The target is a TetR-family transcriptional regulator from Nitrobacteraceae, or possibly one domain of it. The site was a largely helical surface, together with a connecting loop and a stretch near the end of the chain.

Target sequence: MEELNGKMLACQILVTGLIARVANEQRDPLRFLTDFRDEIRAVVNGVRIAGIEDSERVRRIAVQTVDELFSLMKPPSSDEPAGSSS

The starting binder was a nanobody (VHH): QLQLVESGGGLVQAGGSMRLSCAASGSISNDRMGWHRQAPGKQRELVAAIKGDRADYDDSVKGRFTISRDNTKNTVYLQMNSLKVEDTAVYYCARAILTIFLRFYWGQGTQVTVSS

The predicted pose of the binder on its target:
Amino acid sequence: MEELNGKMLACQILVTGLIARVANEQRDPLRFLTDFRDEIRAVVNGVRIAGIEDSERVRRIAVQTVDELFSLMKPPSSDEPAGSSS
Amino acid sequence: QLQLVESGGGLVQAGGSMRLSCAASGSISNDRMGWHRQAPGKQRELVAAIKGDRADYDDSVKGRFTISRDNTKNTVYLQMNSLKVEDTAVYYCARAILTIFLRFYWGQGTQVTVSS
């Protein structure tokens, strides 16, 4: 369990760091992050996972993980209205 | 603790001009700075951004709005000319800082109301 969590943390930092650098090169980094997250969510929802009996639960966890990773790149603001990231 | 404070908003007639200011509590010389706006019932949208010497504008404001920066005062400006009723919104100053992550910081907002 600790080994898997360590690998997941490293992958999460690597992926979010790469995405952040790409977003920083865009004209509108927030729009890029929102659009990219939405594209990834659509792909995740279409994934077929052979040998998994509860693939819907796995897809839900994957979507939640995507949302969590993109939230790391946009810290919460007390002033920001609920919007595209929720 | 980084802070962004907007000022300069208010009521203005269509065709008029207004300048918004955003004072930062620290150096902004290497940061992406920008202005976003949110009209009632709409999503917050990018208006203008500046990084280094490059400025980018939403198509709806090109030729009318100008973003600029004064690094000695740690202040970003939005000069708004030829204002339209459709420009009515709360305007937010934004700062994006790239480390390993891209972090966004927002001011409290300043109301701009354009009357006909």

Every structure and binding outcome here was computed, and none was measured. Residues are numbered sequentially along each chain, not by an antibody scheme.

In the starting model, the binder's CDR3 loop laid L98, I100, F101 and L102 along the target helix from T16 to N24, while binder F104 met target P29, L30 and L33. Binder R32, in CDR1, hydrogen-bonded to the backbone of target N24 and Q26, and CDR2 lay against target R27.

## Variant 1: A96→T, L98→F

Changing A96→T and L98→F in CDR3 was predicted to be neutral. Position 96 had no steady target contact either way, and the new ring at 98 covered target A20, R21 and N24, as leucine had. The pose shifted: binder L46 reached target R27, but binder R32 lost its bond to target Q26 and binder I100 left target G17. The starting design stayed.

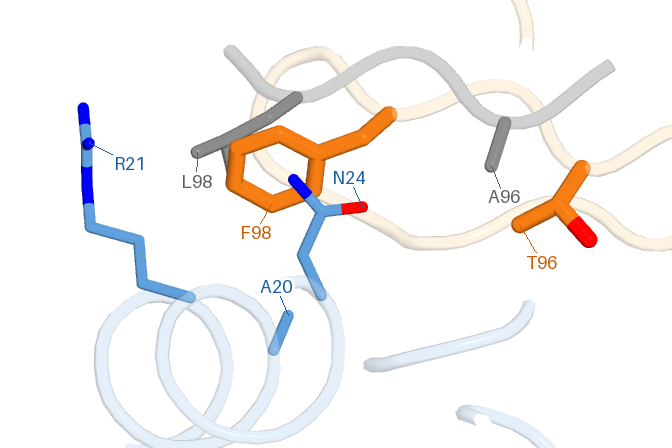
L98→F and A96→T beside target A20, R21 and N24, with old side chains gray, new ones orange and target residues blue. These views use one predicted model apiece and draw its polar contacts as dashes; the description keeps to bonds found in a majority of the models.

## Variant 2: L98→Y, L102→T

With L98→Y and L102→T, the nanobody was predicted to bind more weakly. Both leucines had rested on the target helix around A20 and N24, and the variant could not be placed with confidence. Hydroxyl groups may have been costly to bury there, though neither change was tested alone.

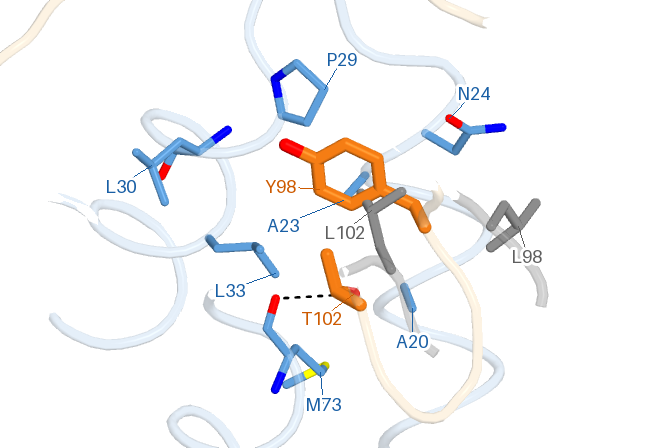
L102→T and L98→Y, with target residues including A20, A23 and N24.

## Variant 3: I100→Q, L102→M, F104→M

The CDR3 changes I100→Q, L102→M and F104→M gave a predicted loss. No reliable pose emerged. Glutamine put a polar group where isoleucine had covered target G17, and flexible methionines may have been poor substitutes for the leucine on target A20, A23 and N24 and the ring on target P29, L30 and L33.

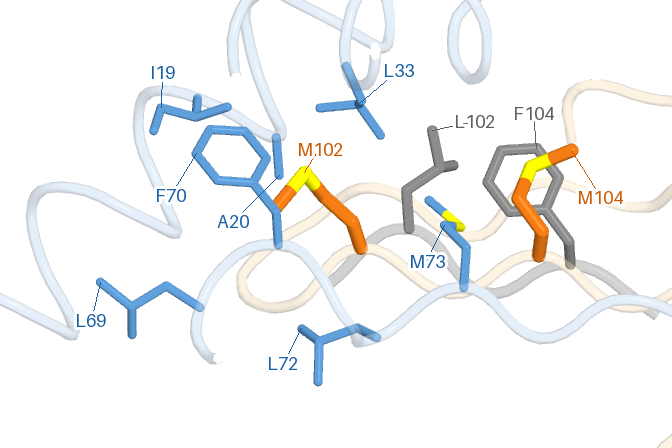
L102→M and F104→M, with target residues including A20, L33 and M73.

## Variant 4: R32→T, I100→F, F101→Y

Combining R32→T, I100→F and F101→Y left predicted binding about the same. Binder F100 extended beyond target G17 to I13 and R21, with a backbone hydrogen bond to the latter, and binder Y101 added target L72 to the existing T16 contact. Threonine at 32, however, only grazed target N24, giving up arginine's hydrogen bonds. Gains and losses may have cancelled, and the starting design was retained.

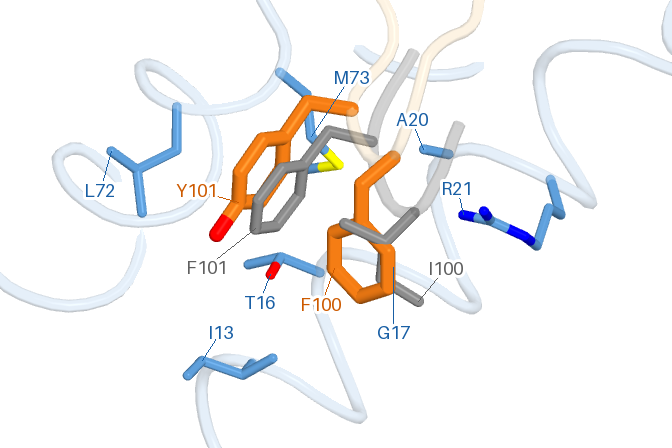
I100→F and F101→Y, with target residues including I13, T16, G17, R21 and L72.

## Variant 5: R32→F, I100→K, F104→Y

Together, R32→F, I100→K and F104→Y were predicted to be deleterious. The binding position became uncertain, so only the old contacts offer clues. Phenylalanine could not supply arginine's bonds to the target backbone, lysine brought charge to the contact with target G17, and tyrosine added a hydroxyl to a ring that had faced nonpolar residues.

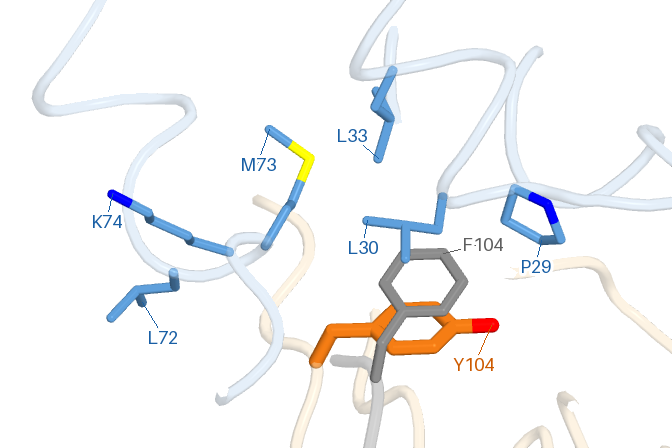
F104→Y, with target residues including P29, L30 and L33.

## Variant 6: Y57→I, L102→Y

The variant carrying Y57→I and L102→Y was inferior by the score. It yielded no convincing complex. Binder Y57, in CDR2, had bonded to target R27 through its backbone, which isoleucine could also do in principle. Tyrosine may have been too bulky for leucine's place beside target A20, A23 and N24, but the two effects could not be separated.

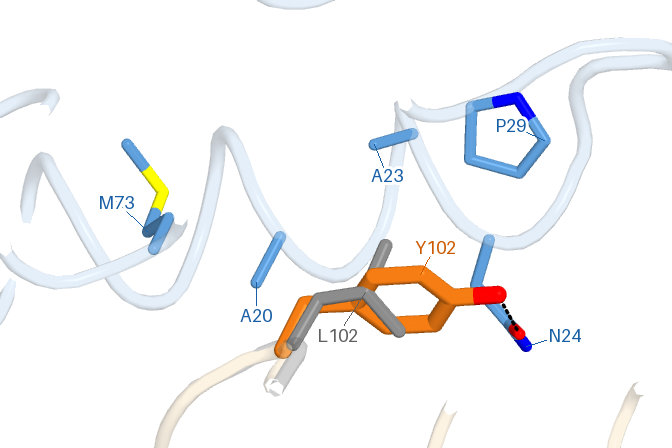
L102→Y, with target A20, A23, N24, P29 and M73.

## Variant 7: Y57→F, I100→L, R103→Y

A predicted loss followed Y57→F, I100→L and R103→Y. The first two were conservative changes at contacts with target R27 and G17, and binder R103 had only brushed target L72 and M73. With no dependable new pose, the contacts did not explain the result.

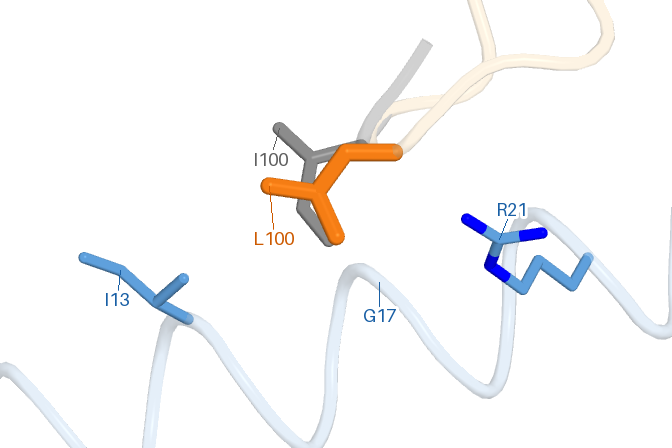
I100→L, with target I13, G17 and R21.

## Variant 8: A55→I, I100→F, F101→Y

With A55→I, I100→F and F101→Y, the nanobody was predicted to bind more tightly, and this became the best design so far. Binder F100 covered target I13 as well as G17, and its backbone bonded to target R21. Binder Y101 reached target L72 in addition to T16. Glycine has no side chain, so target G17 plausibly left a hollow that suited a broad ring.

Position 55, in CDR2, made no steady contact before or after. Variant 4 had carried the same aromatic pair, so keeping binder R32 may have made the difference, although an indirect effect of A55→I was also possible.

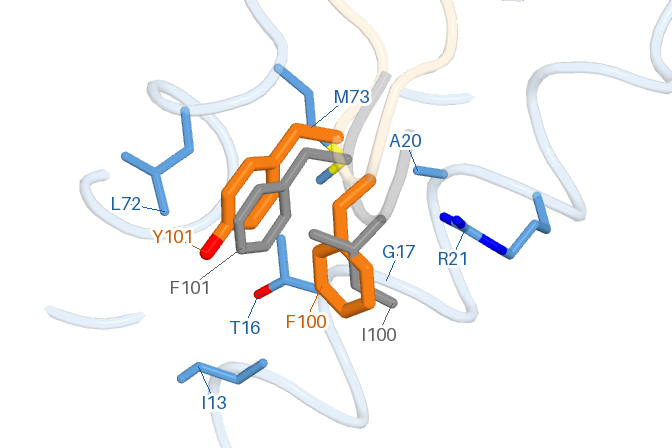
F101→Y and I100→F, with target residues including I13, T16, G17 and L72.

## Variant 9: R32→I, F100→L

The modelled interface deteriorated sharply with R32→I and F100→L. Arginine had been bonding to the backbone of target N24, Q26 and R27, which an isoleucine side chain cannot do, and leucine offered less surface than the ring on target I13 and G17. Either change could explain why the variant had no trustworthy placement.

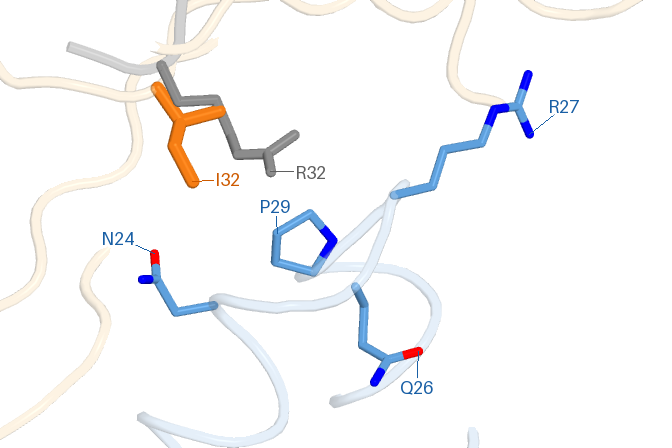
R32→I, with target N24, Q26, R27 and P29.

## Variant 10: A96→T, L98→F

Tried again on variant 8, A96→T and L98→F produced a large predicted gain, and both were carried forward. Binder T96 still made no steady contact, and F98 lay on the same target residues as leucine: A20, R21 and N24.

The pose shifted, however. Binder R54 gained a hydrogen bond to the backbone of target E25, binder Y101 gained one to target T16, and binder L102 reached target L33. Bonds were lost from binder R32 to target N24, and from the backbone of binder T99 and F100 to target R21. Since this pair had been neutral in variant 1, its value apparently depended on the changes from variant 8, perhaps because the neighbouring rings settled onto the helix together.

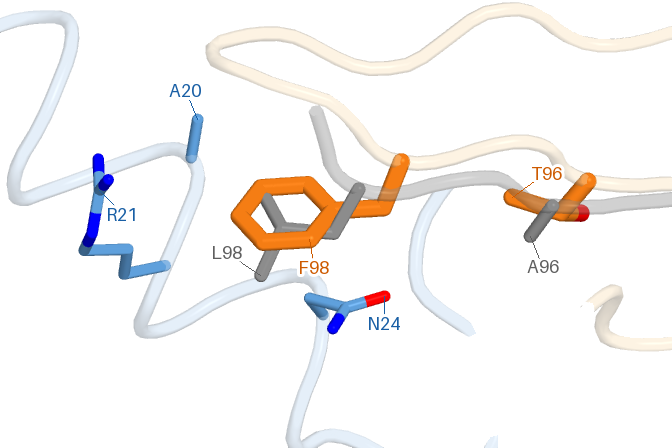
L98→F and A96→T, with target A20, R21 and N24.

## Variant 11: R54→L, D58→K

In CDR2, R54→L and D58→K were predicted to be deleterious. Leucine lost arginine's bond to the backbone of target E25, while position 58 remained at the fringe of target R27. Binder D56 gained a salt bridge with that arginine, but this apparently did not make up for the lost bond or the added positive charge nearby.

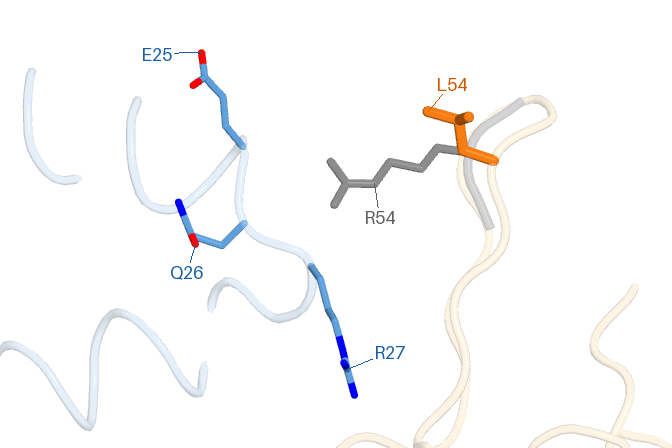
R54→L, with target E25, Q26 and R27.

## Variant 12: Y57→R, F98→W

Introducing Y57→R and F98→W caused a large predicted loss. The pose was left unresolved. Tryptophan may have outgrown the space on target A20, R21 and N24 that accepted leucine or phenylalanine, and arginine at 57 may have been repelled by target R27.

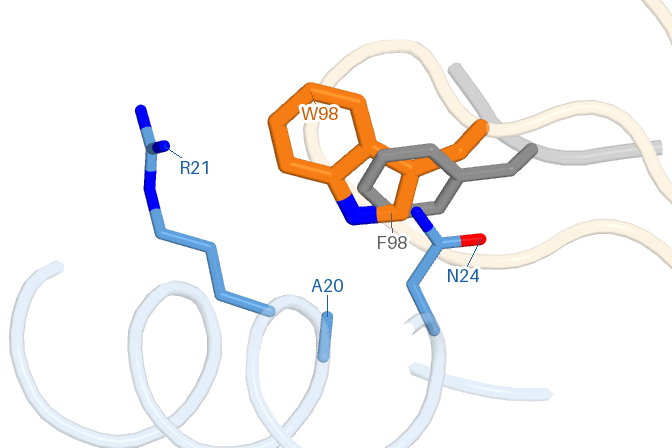
F98→W, with target A20, R21 and N24.

## Variant 13: R32→T, F98→L, F100→I

After R32→T, F98→L and F100→I, the nanobody was predicted to bind much more weakly. Threonine lost arginine's hold on target R27 and P29. Leucine at 98 kept the same partners, but isoleucine at 100 merely skimmed the helix where the ring had covered target I13, G17 and R21. Binder Y101 also lost its bond to target T16, though binder L102 gained contact with target A20. Loosening both helix and loop contacts probably explained the size of the loss.

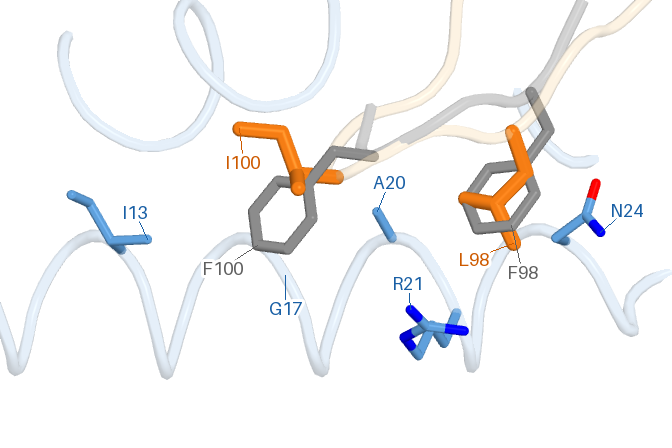
F98→L and F100→I, with target I13, G17, A20, R21 and N24.

## Variant 14: D58→G, F104→D

The pair D58→G and F104→D was far inferior by the score. No credible pose was found. Binder D58 had hardly met the target, whereas F104 had nestled against target P29, L30, L33 and K74. Placing a small, charged side chain in that mostly greasy patch was the likelier cause.

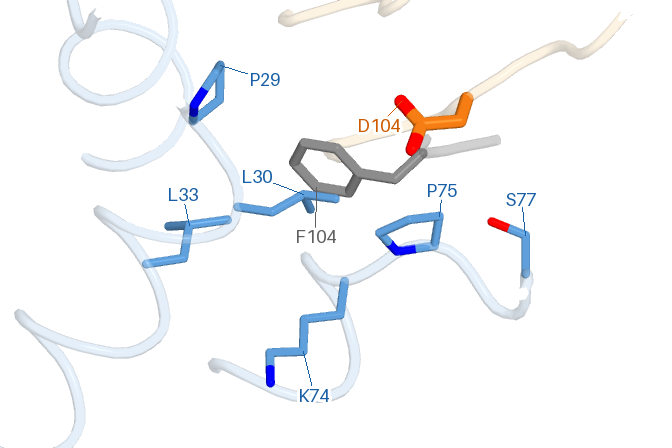
F104→D, with target residues including P29, L30, L33 and K74.

## Variant 15: F100→R, Y101→W

Making F100→R and Y101→W was predicted to be strongly deleterious. The model could not settle on a placement. Arginine replaced the ring over target I13 and G17 with a charge near target R21. Tryptophan lacked tyrosine's hydroxyl, the likely partner of target T16, and may also have crowded target L72 and M73.

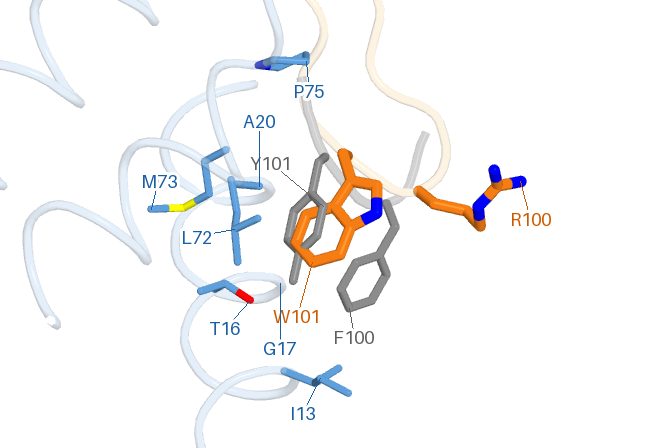
Y101→W and F100→R, with target residues including I13, T16, G17, L72 and M73.

## Variant 16: D58→Q, F100→K

D58→Q with F100→K brought a large predicted loss. The variant's own pose was too uncertain to read. Because position 58 had been peripheral, suspicion fell on lysine, which would cover target I13 and G17 poorly and could repel target R21.

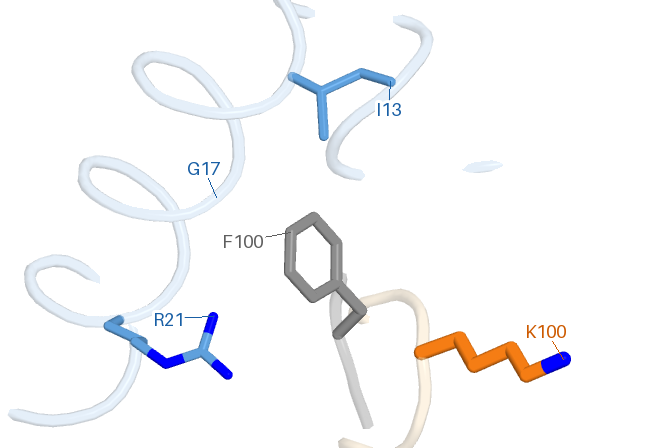
F100→K laid onto the earlier design's pose, with target I13, G17 and R21.

## Variant 17: R32→N, D58→Q, F104→Y

With R32→N, D58→Q and F104→Y, the modelled interface deteriorated greatly, and no well-defined complex remained. Asparagine was perhaps too short to reach the backbone of target R27 as arginine had, and tyrosine's hydroxyl may have sat badly among target P29, L30 and L33. The contribution of the peripheral change at 58 was unknown.

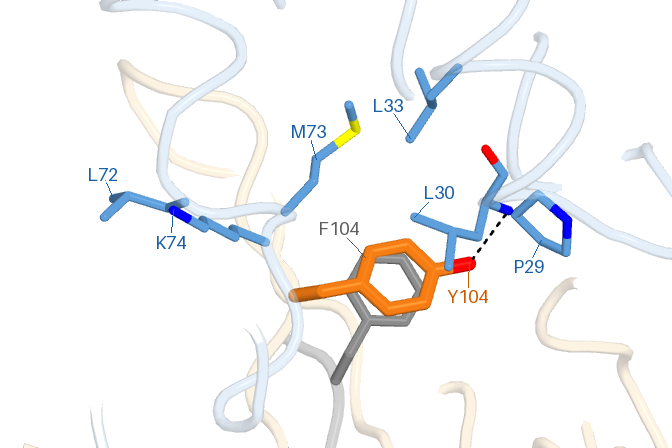
F104→Y, with target residues including P29, L30, L33 and K74.

## Variant 18: R54→M, D56→S, Y101→I

The variant with R54→M, D56→S and Y101→I was predicted to bind far more weakly. Methionine lost the bond to the backbone of target E25, while serine still touched target R27. Isoleucine kept contact with target M73 but gave up L72 and T16, including the hydrogen bond. Elsewhere, binder L102 traded target L33 for A23, and binder R32 regained its bond to target N24. The losses at 54 and 101 probably dominated.

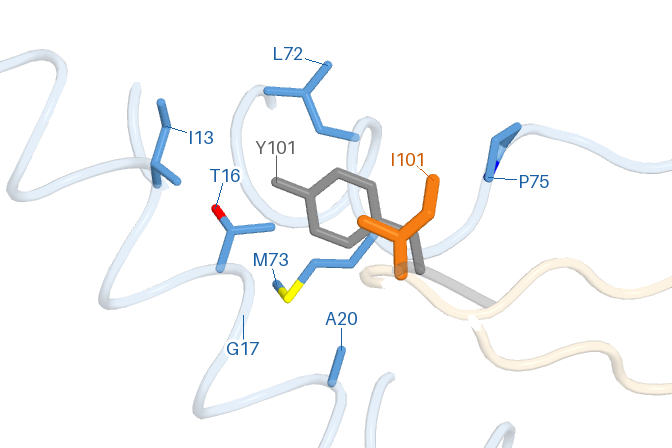
Y101→I, with target residues including T16, L72 and M73.

## Variant 19: N30→K, T99→N

N30→K in CDR1 and T99→N in CDR3 were predicted to be beneficial as a pair, and both were kept. Neither position had steady target contact before or after, although binder R32 gained a bond to the backbone of target Q26. The loops may have adjusted, but direct contacts did not explain the gain.

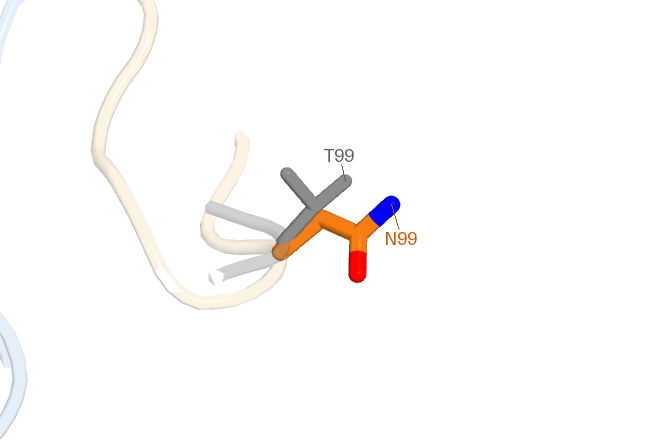
T99→N, with no target residue close enough to be drawn.

## What this target wants

Variant 19 was the best design overall, predicted to bind far more tightly than the start. It carried N30→K, A55→I, A96→T, L98→F, T99→N, I100→F and F101→Y.

Final sequence: QLQLVESGGGLVQAGGSMRLSCAASGSISKDRMGWHRQAPGKQRELVAAIKGDRIDYDDSVKGRFTISRDNTKNTVYLQMNSLKVEDTAVYYCARTIFNFYLRFYWGQGTQVTVSS

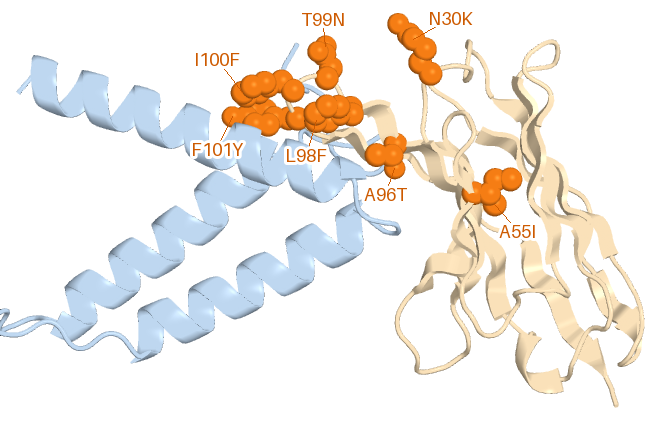
The whole final complex, with the target pale blue, the binder pale orange and side chains that differ from the start as orange spheres.

The predictions favored an aromatic, largely nonpolar CDR3 face. That meant phenylalanine at 98 on target A20, R21 and N24, phenylalanine at 100 over target I13 and G17, and tyrosine at 101 bonding to target T16 while resting on L72, M73 and P75. Leucine at 102 fitted against target N24 and L33, with a backbone bond to target M73, and phenylalanine at 104 covered target P29, L30 and L33.

Beside that face, they favored long hydrogen-bond donors that could reach the target backbone: binder R32 to target Q26 and R27, binder R54 to target E25, and binder R103 to target P76. Binder D56 and Y57 lay against target R27.

They disfavored variants with charge at binder positions 100 or 104, side chains larger than phenylalanine at 98, or replacements for binder R54, Y57, L102 or F104, and no variant lacking R32 improved. Because changes always came in groups, these preferences remain inferences. They could also depend on context, since one pair of changes was neutral on the starting design and a large predicted gain on a later one.